Side-chain swaps in a minibinder directed at a 2'-5' RNA ligase family protein

The surface covered by the binder combined a loop bearing isoleucine and aromatic side chains with a more polar region of histidines, tyrosines and an aspartate. It belonged to the target, a 2'-5' RNA ligase family protein from Actinomycetes.

Target sequence: MTRPSTSAPWPGHSALVVPVPELERLVRARHEHYDPAYRSTDPRFAHAHITVLAPFIGPDDLLKADPVITHIASQTMAFDYELTRVATFPNGIIHVVPEPAGRFRELTAALSRAFPRFVPYAGIFGPGPESIVPHLTVDAVGPDVDELVVRRWVQPLMPVRARAERLQLSWYEPNACRTLRSWLLSRG

Starting binder, 64 residues: MVDVKRAKRIMKRNRGFNPAPSDGDSTLEKLLDILEKSGDKIDDEKIQEKIEYALYILENIIRI

Co-folded model of the target and the binder:
Amino acid sequence: MTRPSTSAPWPGHSALVVPVPELERLVRARHEHYDPAYRSTDPRFAHAHITVLAPFIGPDDLLKADPVITHIASQTMAFDYELTRVATFPNGIIHVVPEPAGRFRELTAALSRAFPRFVPYAGIFGPGPESIVPHLTVDAVGPDVDELVVRRWVQPLMPVRARAERLQLSWYEPNACRTLRSWLLSRG
Amino acid sequence: MVDVKRAKRIMKRNRGFNPAPSDGDSTLEKLLDILEKSGDKIDDEKIQEKIEYALYILENIIRI
């Protein structure tokens, strides 16, 4: 009886994200090939997104968290950014870089201050939100995929002029990924 | 029960992701130090839980 446990005490996790609808078709297509259990049937779910804070709360904590997130969203002006560049992290995650990154980092910092139990990546890569690198994941390096291949896929779509207009709370669980809640940023 | 060899491999592969600040007193490095000093077993239940949660995060990193 030596089977490794499924080991996580959690059936899933949540993430606070900014959806990026301009790249949704591309990223969703990648999920169908490499990660089909995490493709969602919820039409509000953003496969293409920029993570602001994850892992975050469970669904049972949303009622208490909602007013705090609503306030932060109302104090955050919606903002423009561009996606023009592909990069790869040392662990092989291939992503598109949002520029400028500062407003995304400011959102992470504000949310981390409001929810001090929740540090980016649970502190696994370092203690604080200043270390986060905002990014939109497209794929990971593998036998048929590298950074050059991803650049070819995204080239016809670039440059992407995008606007961050909302935060979403996404739930990630095999075969059960969905959007739990959405908040509009301020329009001025 | 933690598979120490697998845990080391996954954690080493993810060094440097989305970091990386200069001083690196991170949970990843603390857990790697424990794993490097262990034999084939981790007996402490709280340490096992921390390793298992870290492995969950790392196995889901593309989605986080």

Each step applied one or two swaps to the binder that stood as the running best. All structures were predicted, and every outcome came from comparing modelled interfaces rather than from measurement.

The first step, Ile57→Val, shortened a residue of the binder's third helix that lay against target Pro55 and Ile124. The design ranked about level with the start and was not kept. Valine touched target Tyr121 and Ile124, apparently trading one contact for an equivalent.

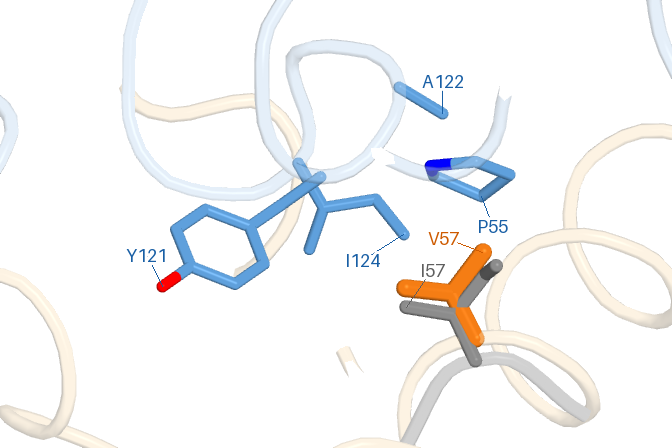
Ile57→Val, with the old side chain in gray, the new in orange, and target Pro55, Tyr121, Ala122 and Ile124 in blue. These views use one predicted model apiece and draw its polar contacts as dashes; the description keeps to bonds found in a majority of the models.

Ile61→Phe enlarged a residue one turn further along, which rested on target Tyr121 and Phe125. It scored below the running best. The ring added target Ile93, but binder Phe17 lost both Ile93 and Tyr121, suggesting that the two phenylalanines competed for space.

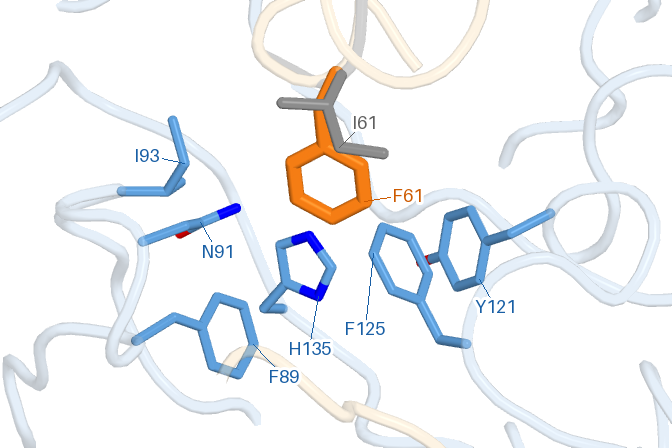
Ile61→Phe beside target Ile93, Tyr121 and Phe125.

Phe17→Thr replaced that loop residue, which nestled among target Phe89, Asn91, Ile93, Tyr121 and Phe125. The ranking hardly moved, and phenylalanine stayed. Threonine gave up Ile93 and Tyr121 but hydrogen-bonded to Asn91, which may have compensated.

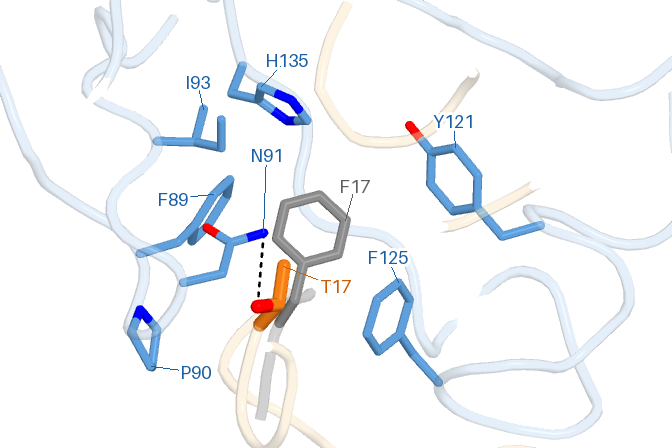
Phe17→Thr among target Phe89, Asn91, Ile93, Tyr121 and Phe125.

In the second helix, Leu28→Pro altered a residue that touched target Ile124 and Phe125 and shared a backbone hydrogen bond with Ile124. This design ranked far lower. Proline held no lasting contact and the binder shifted, probably in part because proline has no amide hydrogen to donate.

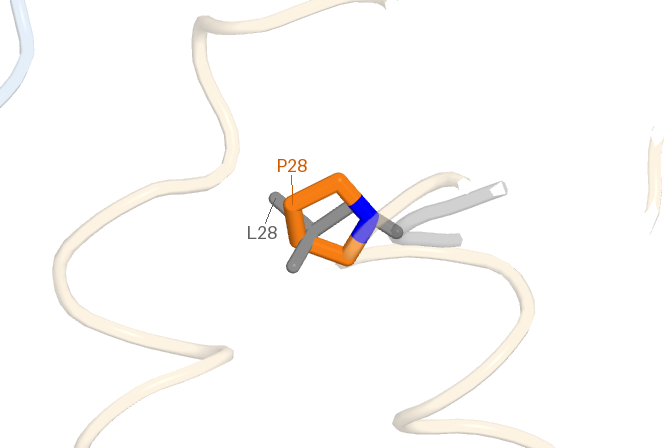
Leu28→Pro, with the old binder superposed on the new pose.

Arg13→Tyr + Arg15→His changed first-helix residues that grazed target Asn91 and Pro90, respectively. Predicted affinity was essentially unchanged, and neither was retained. Tyrosine hydrogen-bonded to the Asn91 backbone and histidine found no stable partner, so an added bond brought no net benefit.

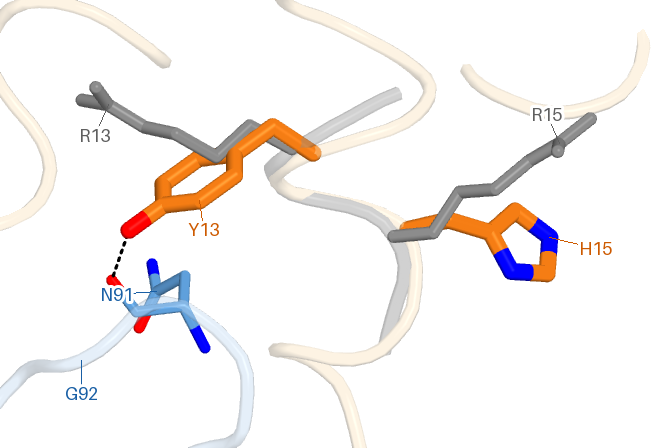
Arg13→Tyr + Arg15→His near target Asn91 and Gly92.

Arg13→Leu + Asn14→Thr replaced both the arginine brushing target Asn91 and the asparagine hydrogen-bonded to it. The pair was computed to be unfavorable. Leucine stayed peripheral, threonine touched target Asn91 and Phe125 without the bond, and the binder moved. That bond may have helped position the first helix.

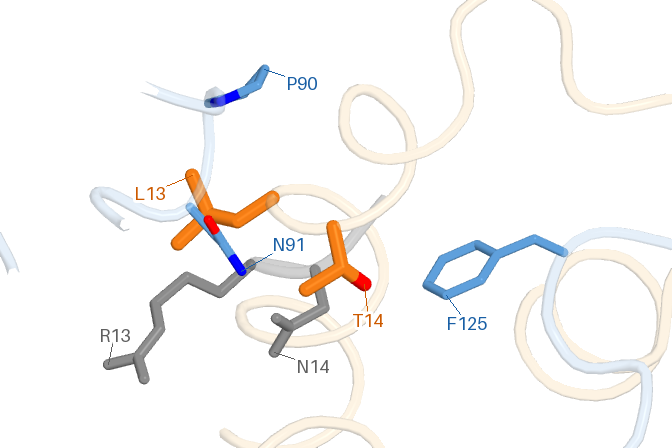
Arg13→Leu + Asn14→Thr near target Pro90, Asn91 and Phe125.

Tyr56→Trp + Ile64→Glu altered a third-helix tyrosine hydrogen-bonded to target His13, and the terminal residue, which touched target His13, Ala54 and Tyr121 and bonded through its backbone to Thr51. The result scored alongside the running best without replacing it. Tryptophan lay against target Trp10 and His13, while glutamate reached target His49 and Tyr172, perhaps balancing the losses.

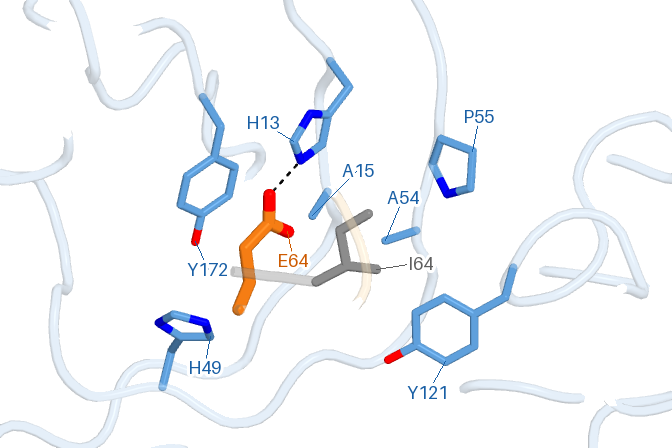
Ile64→Glu with target His13, His49, Ala54, Tyr121 and Tyr172.

Asn18→Ala trimmed a loop residue that contacted target Tyr121 and Ile132 and hydrogen-bonded to the Val133 backbone. The swap was expected to enhance affinity, and this design became the running best. Alanine settled against target Phe125 and Ser131. A small methyl group may have suited this partly aromatic surface better than a polar amide that is costly to desolvate.

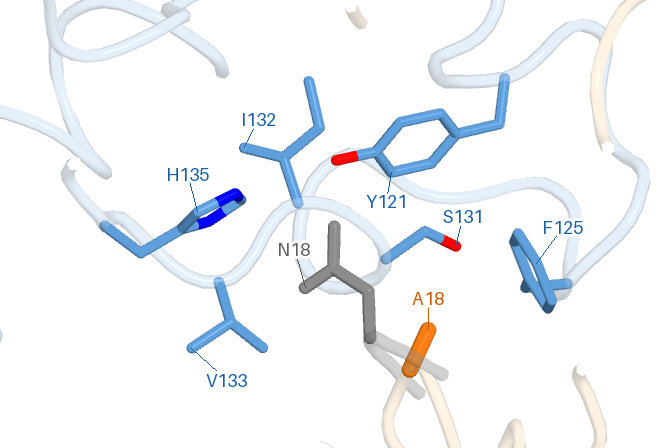
Asn18→Ala with target Tyr121, Phe125, Ser131, Ile132 and Val133.

With Ala18 carried forward, Met11→Tyr changed a first-helix residue that had no regular target partner. The design ranked lower. Tyrosine reached target Ile124, but binder Thr27 and Leu28 lost their backbone bonds to it, so the new contact seemingly displaced more useful ones.

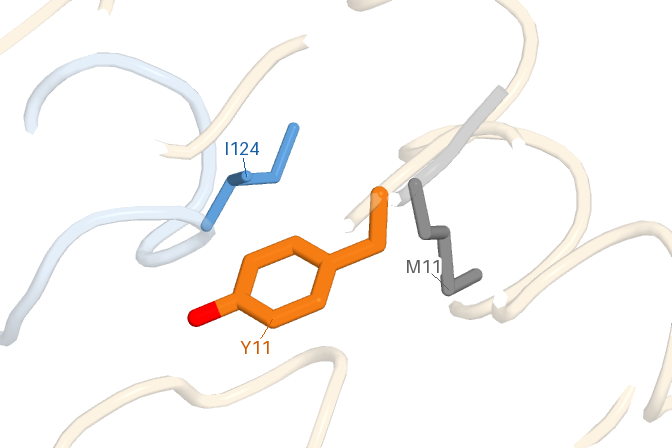
Met11→Tyr beside target Ile124.

Tyr53→Asp + Tyr56→Trp replaced two third-helix tyrosines, the first lying on target Trp10 and Ala122, the second hydrogen-bonded to target Gly12 and His13. By the model, this variant was less likely to bind. Aspartate made no lasting contact, and tryptophan touched Trp10 and His13 without the bonds. Losing the ring at position 53 was a plausible cause, although neither swap was tried alone.

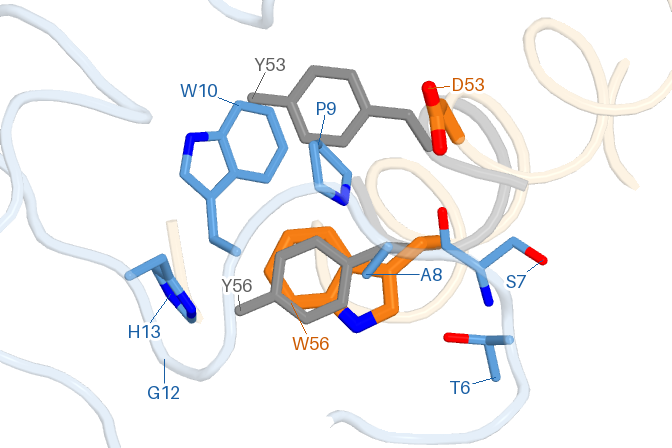
Tyr53→Asp + Tyr56→Trp near target Trp10, Gly12 and His13.

Arg13→Lys + Arg63→Met changed one arginine that skimmed target Pro90 and Asn91 and another, in the binder's tail, that formed a salt bridge with target Asp35 and leaned on Tyr38 and Tyr172. The pair scored below the running best. Lysine remained marginal, while methionine kept both tyrosines but lacked the charge, pointing to the salt bridge as the likely loss.

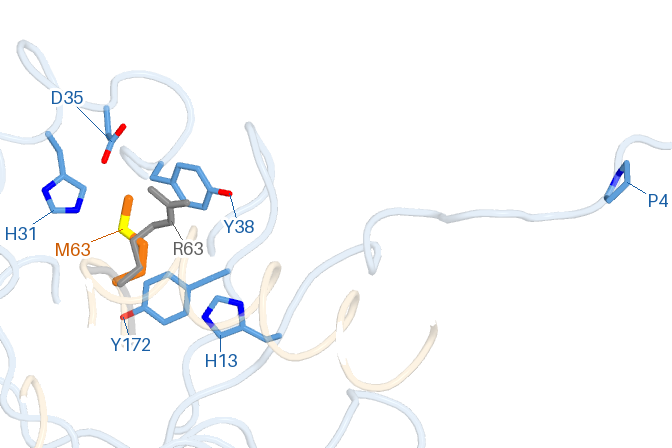
Arg63→Met with target Asp35, Tyr38 and Tyr172.

Arg15→Met + Ala18→Lys altered a glancing contact with target Pro90 and the alanine set against target Phe125 and Ser131. Together they were expected to reduce affinity. Methionine had no consistent partner, whereas lysine kept both contacts and bonded to the Phe125 backbone. The contacts did not explain the decline.

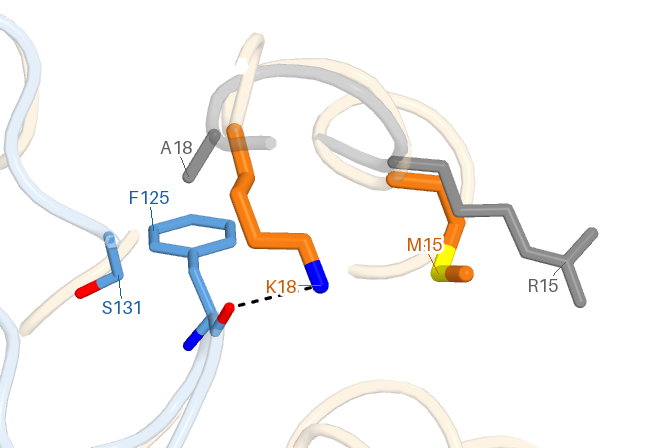
Arg15→Met + Ala18→Lys with target Phe125 and Ser131.

Phe17→Leu removed the ring lodged among target Phe89, Asn91, Ile93, Tyr121 and Phe125. It was computed to be unfavorable. Leucine retained only Phe89 and Phe125, and may have suffered from offering neither the ring's breadth nor threonine's hydrogen bond.

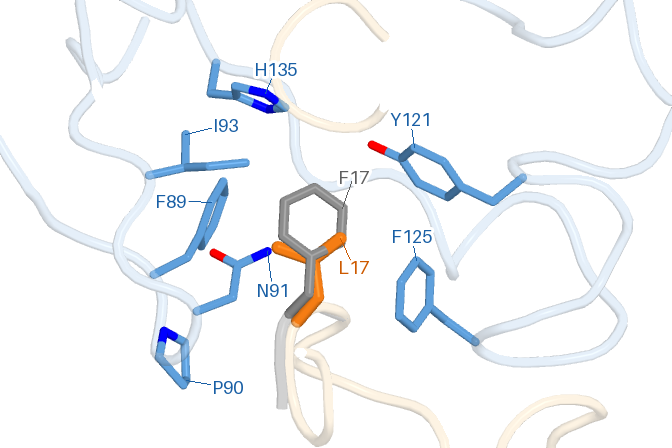
Phe17→Leu among target Phe89, Asn91, Ile93, Tyr121 and Phe125.

Leu28→Arg put a charge where leucine met target Ile124 and Phe125. The variant ranked lower. Arginine preserved the backbone bond and contact with Ile124 but lost Phe125. Set beside proline's larger penalty, this suggested that both backbone pairing and nonpolar packing contributed.

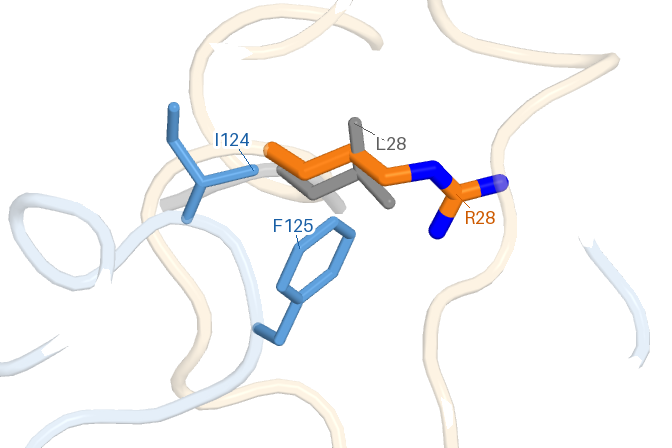
Leu28→Arg beside target Ile124 and Phe125.

Ser26→Ala + Arg63→Ser replaced a loop serine, which bonded to the target Ile124 backbone and touched Phe125, and the arginine paired with target Asp35. The design scored far below the running best. Both new residues made only faint contact. Losing two polar anchors probably explained the drop, though their shares could not be separated.

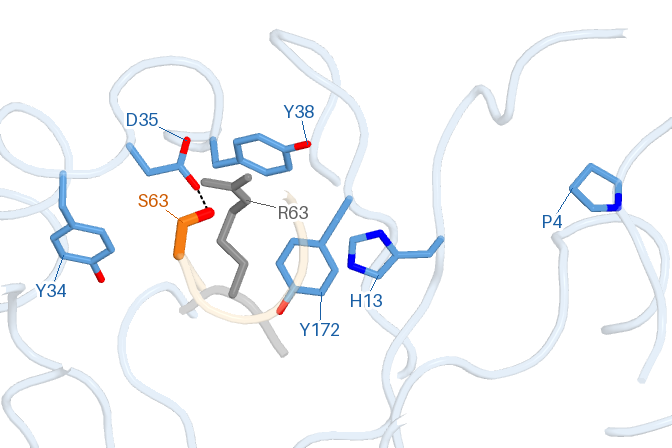
Arg63→Ser with target Asp35, Tyr38 and Tyr172.

Tyr53→Met + Ile57→Glu changed the helix face where tyrosine covered target Trp10 and Ala122 and isoleucine covered target Pro55, Tyr121 and Ile124. The model judged the variant much less likely to bind. It could not be placed reliably, leaving its contacts unknown. A carboxylate in a nonpolar site that had tolerated valine was one plausible cause.

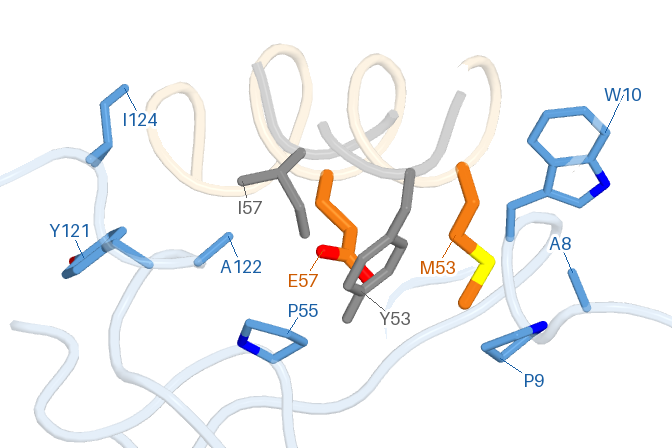
Tyr53→Met + Ile57→Glu with target Trp10, Pro55, Tyr121, Ala122 and Ile124.

Asp25→Glu + Ile61→Ala lengthened a loop residue with no settled contact and shortened the isoleucine on target Tyr121 and Phe125. The combination was computed to be strongly unfavorable. The binder shifted, glutamate met Phe125, and alanine scarcely reached target Ile93 and Tyr121. Given the earlier phenylalanine result, position 61 seemed to prefer intermediate bulk, although glutamate may have shared the blame.

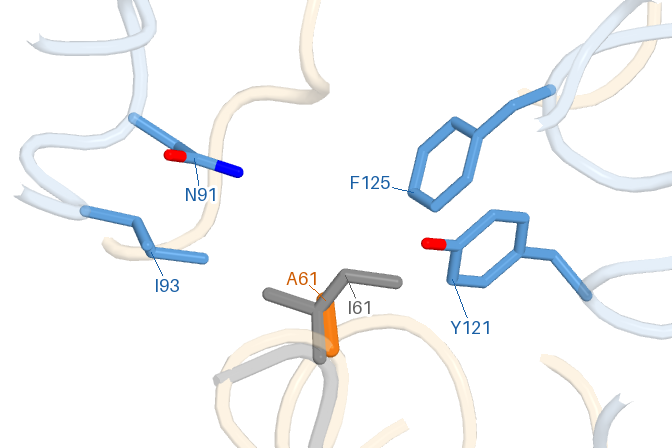
Ile61→Ala with target Asn91, Ile93, Tyr121 and Phe125.

Ile62→Val + Ile64→Gln altered two tail residues, one against target Ile93 and Thr137, the other against target His13, Ala54 and Tyr121. This design scored above the running best and replaced it. Valine moved onto target Tyr121 and Phe125. Glutamine hydrogen-bonded to target Asp35, lay against Tyr38 and Tyr172, and bonded through its backbone to His49 and Thr137, while binder Arg63 now engaged target Tyr34. The rearranged tail probably matched this polar region better, but neither swap could be credited alone.

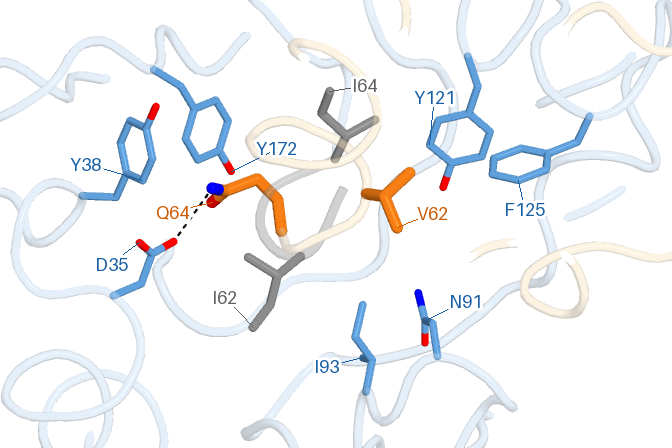
Ile62→Val + Ile64→Gln with target Asp35, Tyr38, Tyr121, Phe125 and Tyr172.

The best design overall thus carried Asn18→Ala + Ile62→Val + Ile64→Gln. It ranked far higher than the start, and its interface was predicted with confidence.

Final binder: MVDVKRAKRIMKRNRGFAPAPSDGDSTLEKLLDILEKSGDKIDDEKIQEKIEYALYILENIVRQ

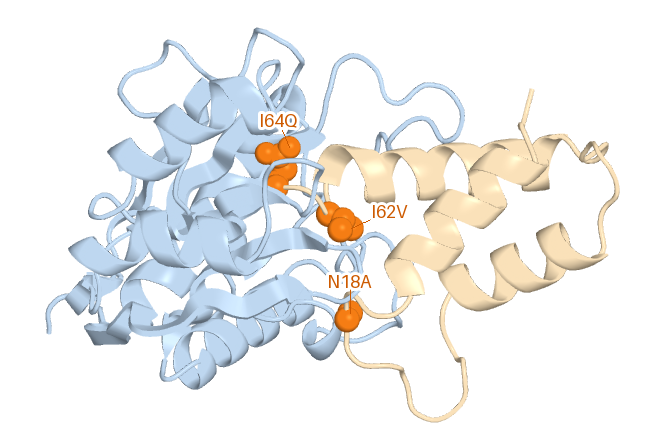
The final complex, with the target in pale blue, the binder in pale orange and the side chains that differ from the start as orange spheres.

Taken together, the predictions favored a binder that covered target Tyr121, Ile124 and Phe125 with fitted nonpolar side chains. On the binder, this meant leucine with its backbone bond at position 28, isoleucine or valine at 57, isoleucine at 61 and alanine at 18, with phenylalanine at 17, where threonine was also tolerated. Paired swaps gave less direct support for keeping Tyr53 and the hydrogen-bonding Asn14 and Ser26, and for giving target Asp35 a polar partner, either Arg63 or, in the best tail, Gln64 accompanied by Val62. The predictions argued against proline at 28, leucine at 17, charges at 18, 28, 53 or 57, a marked change of size at 61, and added bulk that disturbed backbone pairing with target Ile124.